Side chain replacements in a nanobody against a Nocardia DUF4351 protein

The target is a DUF4351 domain-containing protein from Nocardia cyriacigeorgica, possibly just one domain of it.

Target sequence: MTTAERLMAQGRAEGMAEGEMRGQREVLLLLLEAKFGLLPPGVVAAVRTADPAEQWVWARRVVMAWTLGDVFSWSSWDEGEMRGARSAVTGLLKTRFGELPIEFESMVQAADSDQLRMWGRRILTESTIEDVFA

Starting nanobody, numbered sequentially rather than by an antibody scheme: QVQLQESGGGLVQAGGSLRLSCAASGNTFGIIFMGWYRQAPGKERELVAGIINGGTIVYADSVKGRFTISRDNAKNTVYLQMNSLKPEDTAVYYCAVLQRLRPDTEDYRDYWGQGTQVTVSS

The two are predicted to dock like this:
């Protein structure tokens, strides 16, 4: 858990005064800008009107998100984003587990965006390749 | 060590259906993937559908919604139900099985069926 995620969780757990909620919203916006660059005005507005539970969910997602849309559960990735994600997941698997059987490479190439997001997170923690895909 | 027996291919009219089967026998301990590939003339072999232990399934985009993969764990058999077949589905279909040889290593062996022809006439 990052420092920012820890602060957001503590504030959520304790029930925050309105001033503290505004502060937490601004930290989340800083994290988003740091990772993704200039934010669309709609994103800024969404963060500033969100309740603490939503803010905590988004703060956790920023760590592992591949795109701004991943943070907010927006639509599927475009073709370029899909190609990049498939290449990155394949590369991470090879880095951690060595050469892959073609069947596992094929699975990554056939995966949808939800599968790629989930598998990308699991690569860091699961003991075997098949548990990453499970 | 693993033997594969494929069945179910053939000639069918566009819009029709076929069901492929592939039964694994022999030393089947450690099978972790079962699936189907296909190869049309002049094209590279491609994954059609695959299923991992634990139940995760993938499909090629071109068959999603038309094909269904399933597995009978008791029989170590994988099935491919192919509905709404199109002439572009014409190919040799291969069963593929991946076996983890040891629980503590990334040592795998794959096995491939002999292939079965599926021909979809327009």
């Amino acid at each position: 858990m990052t420092t920012a995620e820890r602060l957001m969780a503590q504030g959520r757990a304790e029930g925050m005064a309105e001033g503290e909620m505004r502060g937490q919203r601004e930290v989340l916006l800083l994290l988003l800008e740091a990772k993704f660059g200039l934010l669309p005005p709609g994103v800024v507005a969404a963060v500033r009107t969100a309740d603490p539970a939503e803010q905590w969910v988004w703060a956790r997602r920023v760590v592992m998100a591949w795109t701004l849309g991943d943070v907010f559960s927006w639509s599927s990735w475009d073709e370029g984003e899909m190609r990049g994600a498939r290449s990155a997941v394949t590369g991470l698997l090879k880095t951690r587990f060595g050469e892959l059987p073609i069947e596992f490479e094929s699975m990554v190439q056939a995966a949808d965006s939800d599968q790629l997001r989930m598998w990308g997170r699991r690569i860091l923690t699961e003991s075997t390749i098949e548990d990453v895909f499970a | 060590q693993v033997q594969l027996q494929e069945s179910g291919g053939g000639l069918v009219q566009a819009g029709g259906s076929l069901r492929l089967s592939c039964a694994a026998s022999g030393n089947t301990f450690g099978i972790i993937f079962m699936g189907w590939y296909r190869q049309a003339p002049g094209k590279e072999r491609e994954l059609v559908a695959g299923i991992i232990n634990g139940g995760t399934i993938v499909y090629a985009d071109s068959v999603k919604g038309r094909f269904t993969i399933s597995r009978d764990n008791a029989k170590n058999t994988v099935y491919l139900q192919m509905n709404s077949l199109k002439p572009e589905d014409t190919a040799v279909y291969y069963c593929a099985v991946l076996q983890r040889l040891r629980p503590d290593t990334e040592d795998y062996r794959d096995y491939w069926g002999q292939g079965t022809q599926v021909t979809v006439s327009s």

All structures and binding effects described here come from computation, not from experiment.

Is N53R predicted to weaken or strengthen the binder's grip, given that Asn53 in CDR2 only grazes the target's Ala134? It strengthens the predicted grip, and this variant becomes the current lead. Arg53 forms a salt bridge with the target's Glu130. The binder's Glu106 no longer sits close to that like charge and gains a hydrogen bond to the backbone of the target's Ile129, although the binder's Tyr108 loses its hydrogen bond to Glu130. The long, positive side chain probably helps by giving the acidic Glu130 a well-placed partner.

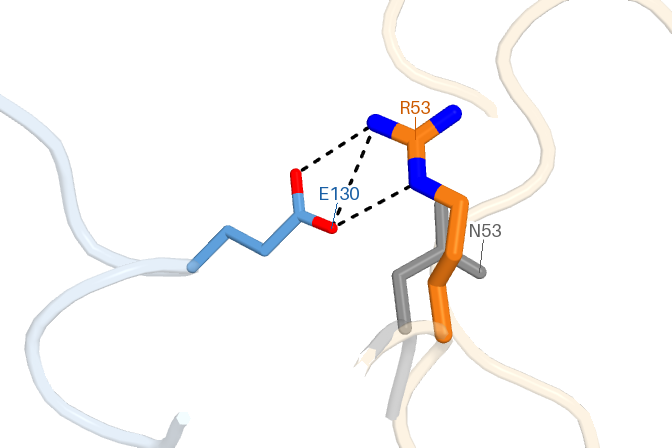
N53R beside the target's Glu130, with the old side chain in gray, the new one in orange and the target in blue. Dashes in these pictures mark polar contacts in a single prediction; the description keeps to bonds found in a majority of the models.

Would you expect R100K to loosen the hold, when Arg100 in CDR3 of the current lead just brushes the target's Thr128 and Glu130? No, the predicted hold is about the same, and the lead keeps its arginine. Lys100 retains only a faint contact with Thr128. Arg100 bridged to Glu130 in the starting design, but Arg53 now fills that role, so exchanging one positive side chain for another here probably costs little.

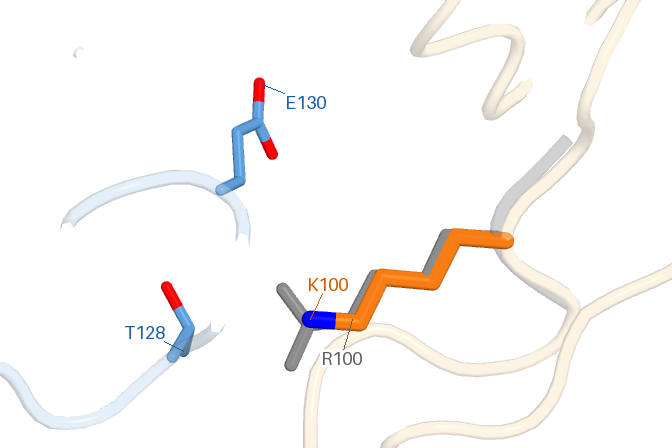
R100K with the target's Thr128 and Glu130.

Suppose F33V is swapped in, where Phe33 in CDR1 rests against the target's Glu103 and Met107. Would that be an upgrade for binding? No, it is predicted to be a large downgrade. The variant cannot be placed reliably on the target, so there are no new contacts to read. Valine is hydrophobic but much shorter than phenylalanine, and it probably cannot cover the surface that the ring does.

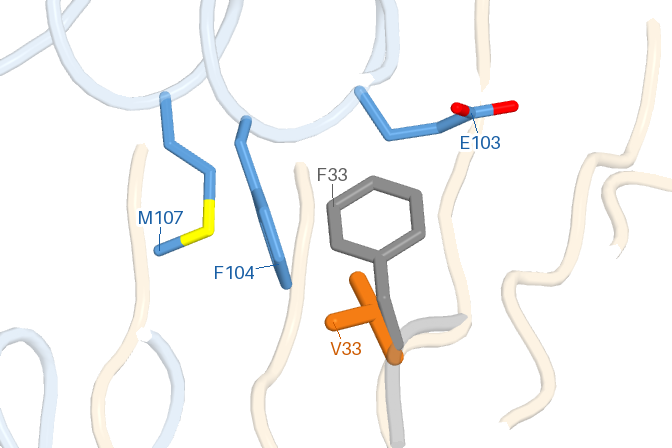
F33V laid onto the earlier design's pose, with the target's Glu103, Phe104 and Met107.

Ile52 in CDR2 nestles among the target's Phe104, Met107 and Phe133. Does I52W weaken or strengthen the grip? It greatly weakens the predicted grip, and no trustworthy arrangement of the complex emerges. Tryptophan suits such oily neighbours chemically, but its rigid double ring may be too large for the space between them.

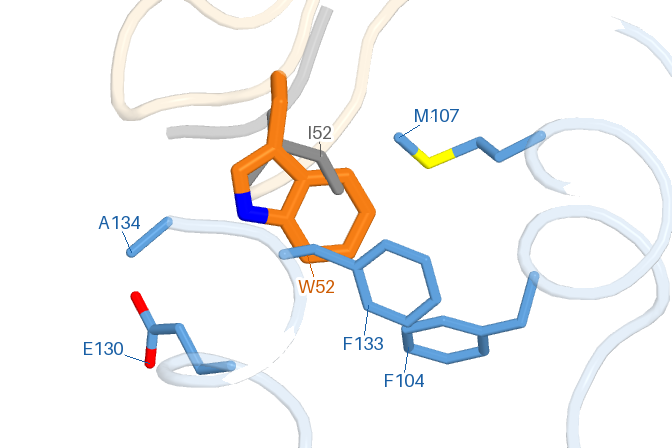
I52W with the target's Phe104, Met107, Glu130, Phe133 and Ala134.

Would you expect F33N, which replaces the ring lying on the target's Glu103 and Met107, to loosen the hold? Yes, the computed hold is far looser, and the binder's position becomes uncertain. Asparagine could in principle hydrogen bond to a glutamate, but like valine it is small. The loss of a broad nonpolar face is the likely common cause.

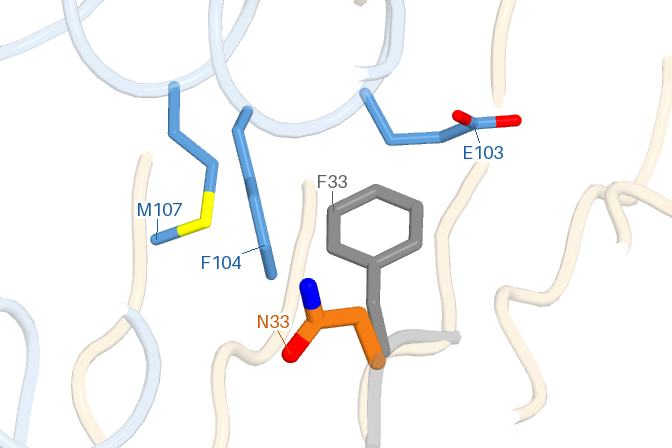
F33N laid onto the earlier design's pose, with the target's Glu103, Phe104 and Met107.

Suppose V58Q goes into CDR2, where Val58 sits against the target's Met107 and Ala110. Would binding get an upgrade? No, the prediction is a steep downgrade. Gln58 keeps both contacts and adds hydrogen bonds to the target's Gln115 and the backbone of Met107. However, the backbone of the binder's Ile57 loses its own bond to Gln115, and the binder's Glu106 loses both its packing and its hydrogen bond with the target's Ile129. The longer side chain seems to win its new bonds by disturbing the fit elsewhere.

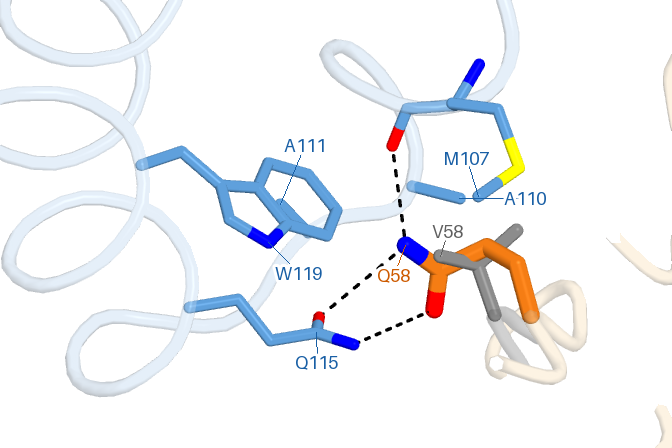
V58Q with the target's Met107, Ala110, Ala111, Gln115 and Trp119.

Does Y108I weaken or strengthen the grip, given that Tyr108 in CDR3 lies against the target's Pro101 and Phe104? The modelled grip is much weaker, with no dependable placement of the binder. Aromatic rings fit well against proline and phenylalanine, and a shorter, branched isoleucine probably cannot supply the same flat surface.

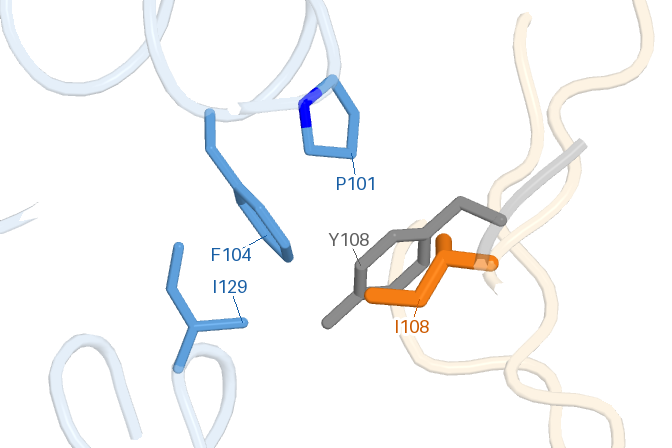
Y108I with the target's Pro101, Phe104 and Ile129.

Would you expect I52M to loosen the hold that the binder's Ile52 has on the target's Phe104, Met107 and Phe133? No, it is predicted to tighten it, and this variant, carrying I52M/N53R, becomes the current lead. Met52 keeps those neighbours and also reaches the target's Glu130. Methionine is slender and flexible, so it can probably follow the contours of a hydrophobic space that tryptophan seems too bulky to enter.

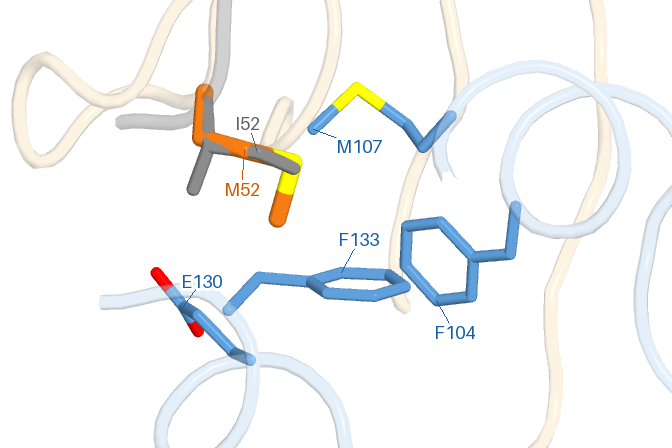
I52M with the target's Phe104, Met107, Glu130 and Phe133.

Suppose F33D is made in the current lead, whose Phe33 still covers the target's Glu103 and Met107. Would that be an upgrade? No, it is a severe predicted downgrade, and the complex has no well-defined arrangement. Aspartate would put a negative charge near Glu103, which may add to the harm. Neutral valine and asparagine also fare very badly, though, so the missing ring is the simpler explanation for all three.

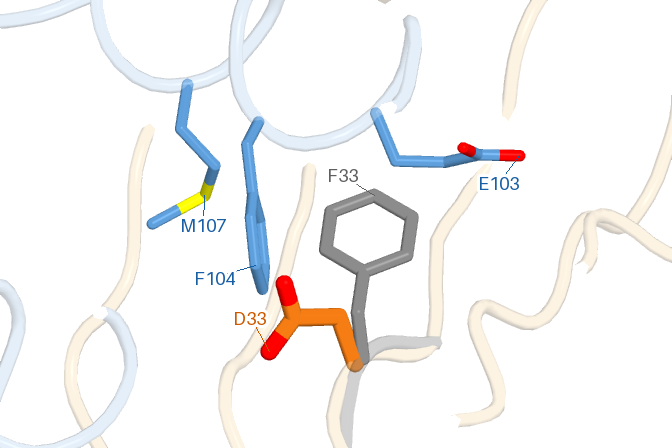
F33D laid onto the earlier design's pose, with the target's Glu103, Phe104 and Met107.

Ala96, at the base of CDR3, makes only glancing contact with the target's Glu103. Does A96L weaken or strengthen the grip? It sharply weakens the predicted grip. Leu96 now presses against Glu103, and the binder's Thr56 gains a hydrogen bond to the backbone of the target's Ala134. These gains do not explain the result. Possibly the larger nonpolar side chain crowds the loop's base or shields the charged glutamate from water.

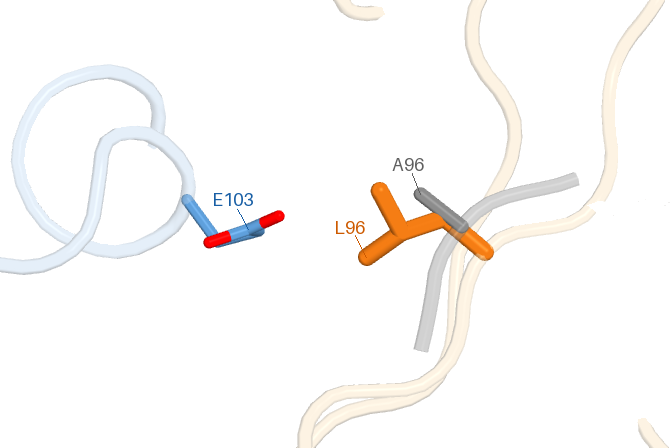
A96L with the target's Glu103.

Would you expect V58I, at the binder's valine that meets the target's Met107 and Ala110, to loosen the hold? Yes, the modelled hold loosens, though less than with glutamine. Ile58 keeps both neighbours and extends to the target's Ala111, so the contacts alone show no defect. Both larger side chains do worse than valine, which suggests that room here is limited.

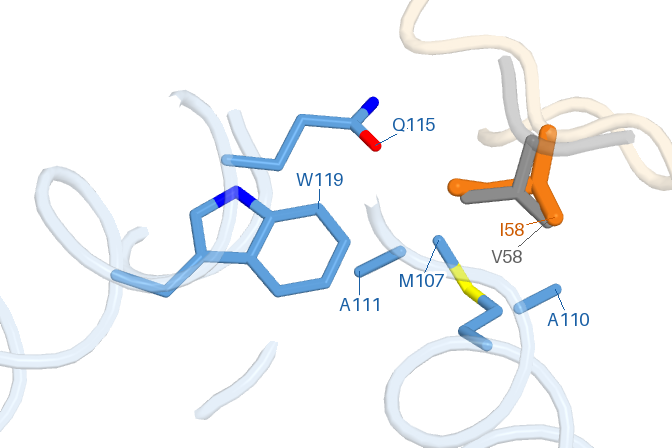
V58I with the target's Met107, Ala110, Ala111, Gln115 and Trp119.

Suppose L98I is introduced in CDR3, where Leu98 is tucked against the target's Pro101, Glu103 and Phe104. Would that be an upgrade for binding? No, it is computed to be a major downgrade. Ile98 touches the same residues, but other contacts shift. The binder's Glu106 trades packing on the target's Ile129 for Thr128, while the binder's Tyr37 meets the target's Glu103 and its Thr56 bonds to the backbone of the target's Ala134. Isoleucine is the same size as leucine but branches nearer the backbone, which may alter how the loop sits.

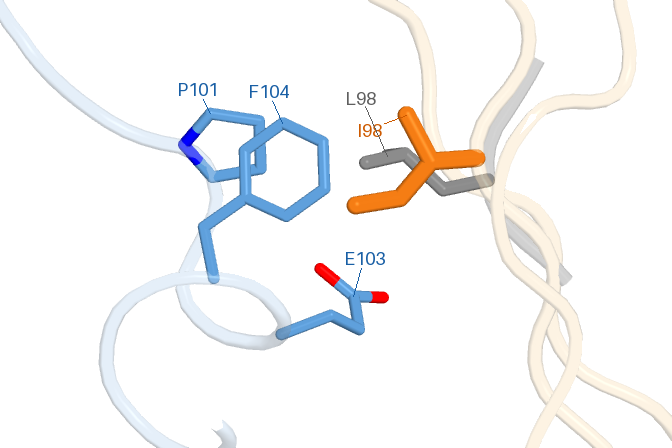
L98I with the target's Pro101, Glu103 and Phe104.

Does L98F, at the same leucine beside the target's Pro101, Glu103 and Phe104, weaken or strengthen the grip? The predicted grip is far weaker, and the binder finds no convincing position. A ring is probably too bulky here. Taken with the isoleucine result, this suggests that the site needs a particular shape as well as hydrophobicity.

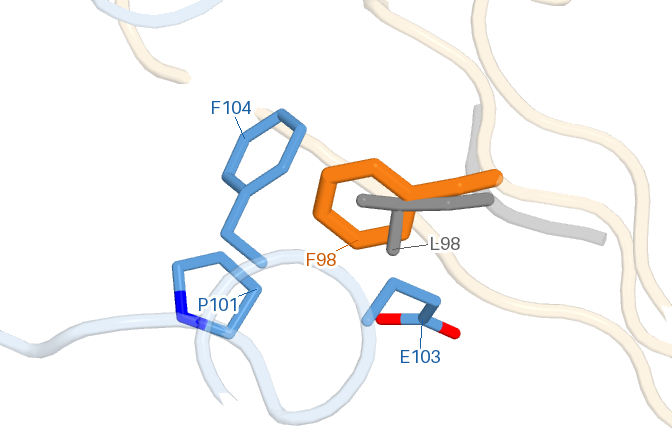
L98F with the target's Pro101, Glu103 and Phe104.

Ile32 in CDR1 leans on the target's Phe104 and Glu130. Would you expect I32L to loosen the hold? No, the predicted hold is essentially unchanged, and the lead keeps Ile32. Leu32 stays against Glu130 but lets go of Phe104, and the binder's Arg100 loses the packing it has on the target's Thr128 in this lead. Those contacts appear dispensable, at least when the replacement is aliphatic and of the same size.

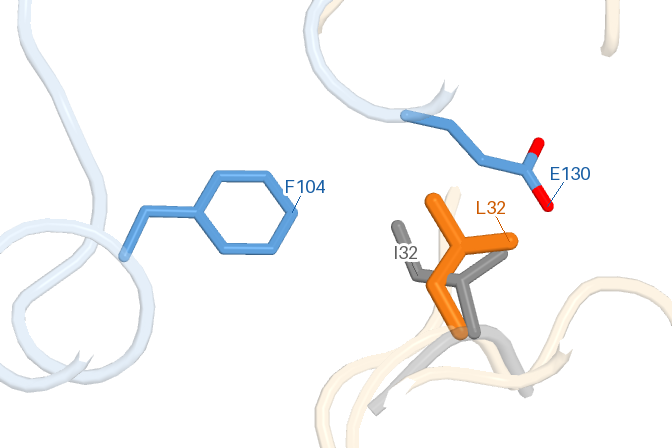
I32L with the target's Phe104 and Glu130.

Suppose L98V shortens the binder's side chain that meets the target's Pro101, Glu103 and Phe104. Would that be an upgrade? No, it is a predicted downgrade, though milder than with isoleucine or phenylalanine. Val98 keeps the same neighbours. The binder's Glu106 slips from the target's Phe97 and Ile129 onto Thr128, which the binder's Arg100 leaves, while the binder's Tyr37 and Tyr108 pick up the target's Glu103 and Ile129, respectively. As with isoleucine, branching near the backbone may unsettle the loop, although the contacts do not show why valine costs less.

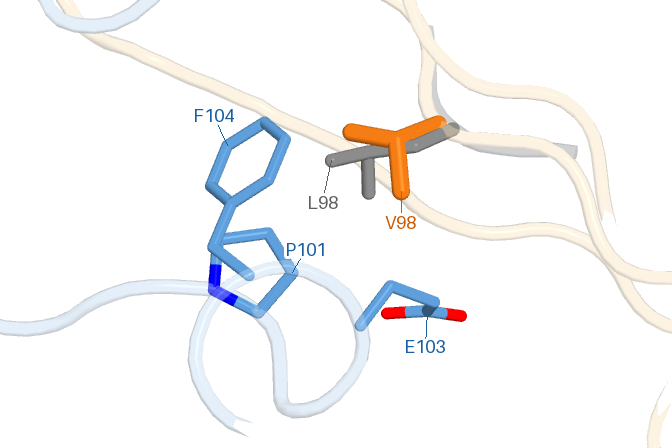
L98V with the target's Pro101, Glu103 and Phe104.

Does I32Y weaken or strengthen the grip, where the binder's Ile32 contacts the target's Phe104 and Glu130? It weakens the computed grip by a wide margin. Tyr32 keeps only Glu130, the binder's Arg100 comes away from the target's Thr128, and the binder's Thr56 gains a hydrogen bond to the backbone of the target's Ala134. Leucine loses the same contacts at no clear cost, so those losses do not account for the drop. The bulk or polar tip of tyrosine is a more likely cause.

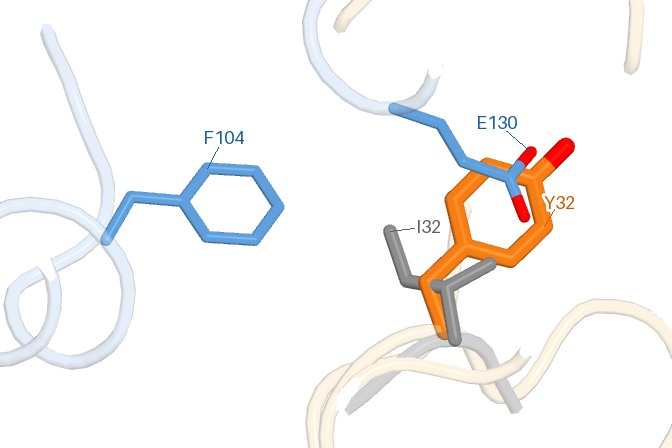
I32Y with the target's Phe104 and Glu130.

Would you expect Y59L to loosen the hold, when Tyr59 in CDR2 only skims the target's Ala110? No, the modelled hold is about the same, and the lead retains Tyr59. Leu59 is just as faintly in touch with Ala110. This position lies at the fringe of the interface, which is probably why its ring can go when those of the binder's Phe33 and Tyr108 cannot.

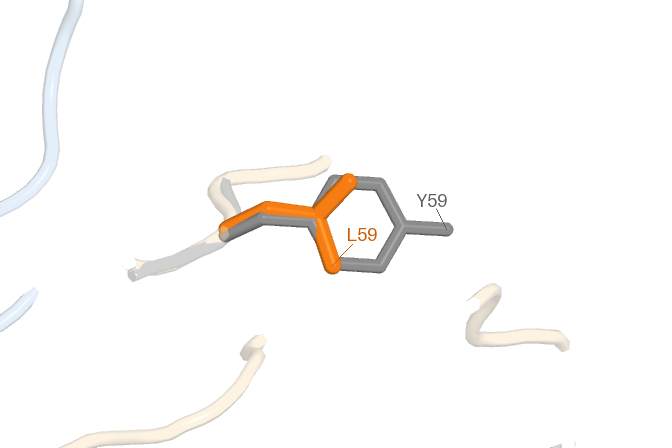
Y59L, with no target residue close enough to be drawn.

Suppose M52F is swapped in, where the binder's Met52 fits among the target's Phe104, Met107, Glu130 and Phe133. Would that be an upgrade for binding? No, the prediction is a large downgrade, with no reliable placement on the target. Phenylalanine echoes tryptophan here. The space appears to accept aliphatic chains, especially a flexible one, but not rigid rings.

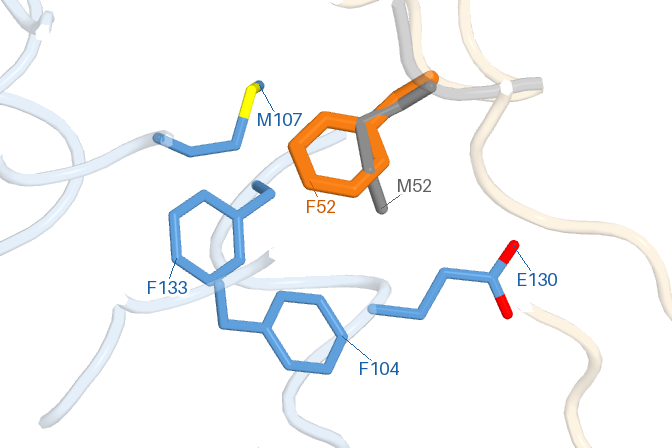
M52F with the target's Phe104, Met107, Glu130 and Phe133.

The best design overall carries I52M/N53R. It is predicted to bind far better than the starting nanobody, and its interface is modelled with confidence.

Final sequence: QVQLQESGGGLVQAGGSLRLSCAASGNTFGIIFMGWYRQAPGKERELVAGIMRGGTIVYADSVKGRFTISRDNAKNTVYLQMNSLKPEDTAVYYCAVLQRLRPDTEDYRDYWGQGTQVTVSS

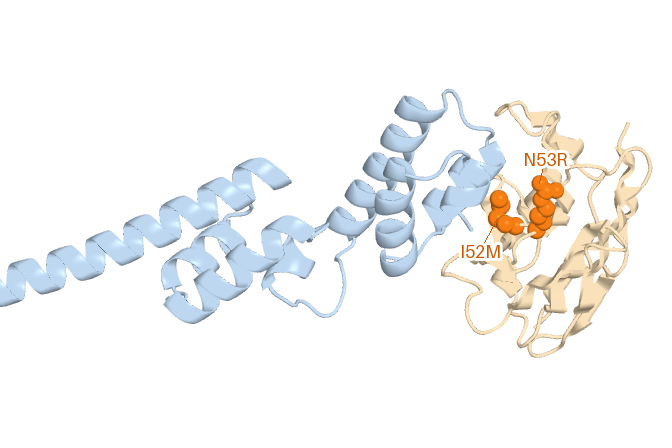
The whole final complex, with the target in pale blue, the binder in pale orange and the side chains that differ from the start as orange spheres.

For this target, the predictions favor a closely fitted hydrophobic cover over Pro101, Phe104, Met107 and Phe133, with a positive partner for Glu130 alongside. On the binder, that means a flexible methionine at 52, arginine at 53, the aromatic rings of Phe33 and Tyr108, leucine at 98 and a compact valine at 58. Position 32 accepts isoleucine or leucine, while leucine at 59 and lysine at 100 make little predicted difference. The final model also retains hydrogen bonds from the binder's Tyr37, Thr56, Ile57 and Glu106 to the target's Ser106, Phe133, Gln115 and Ile129, respectively, though those binder positions are untested.

The predictions argue against rings at binder positions 32, 52 and 98, smaller side chains at 33 and 108, larger ones at 58 and 96, and branching next to the backbone at 98. Several variants add contacts or hydrogen bonds and are still predicted to bind less well, so a good fit in shape appears to matter more than touching more of the target.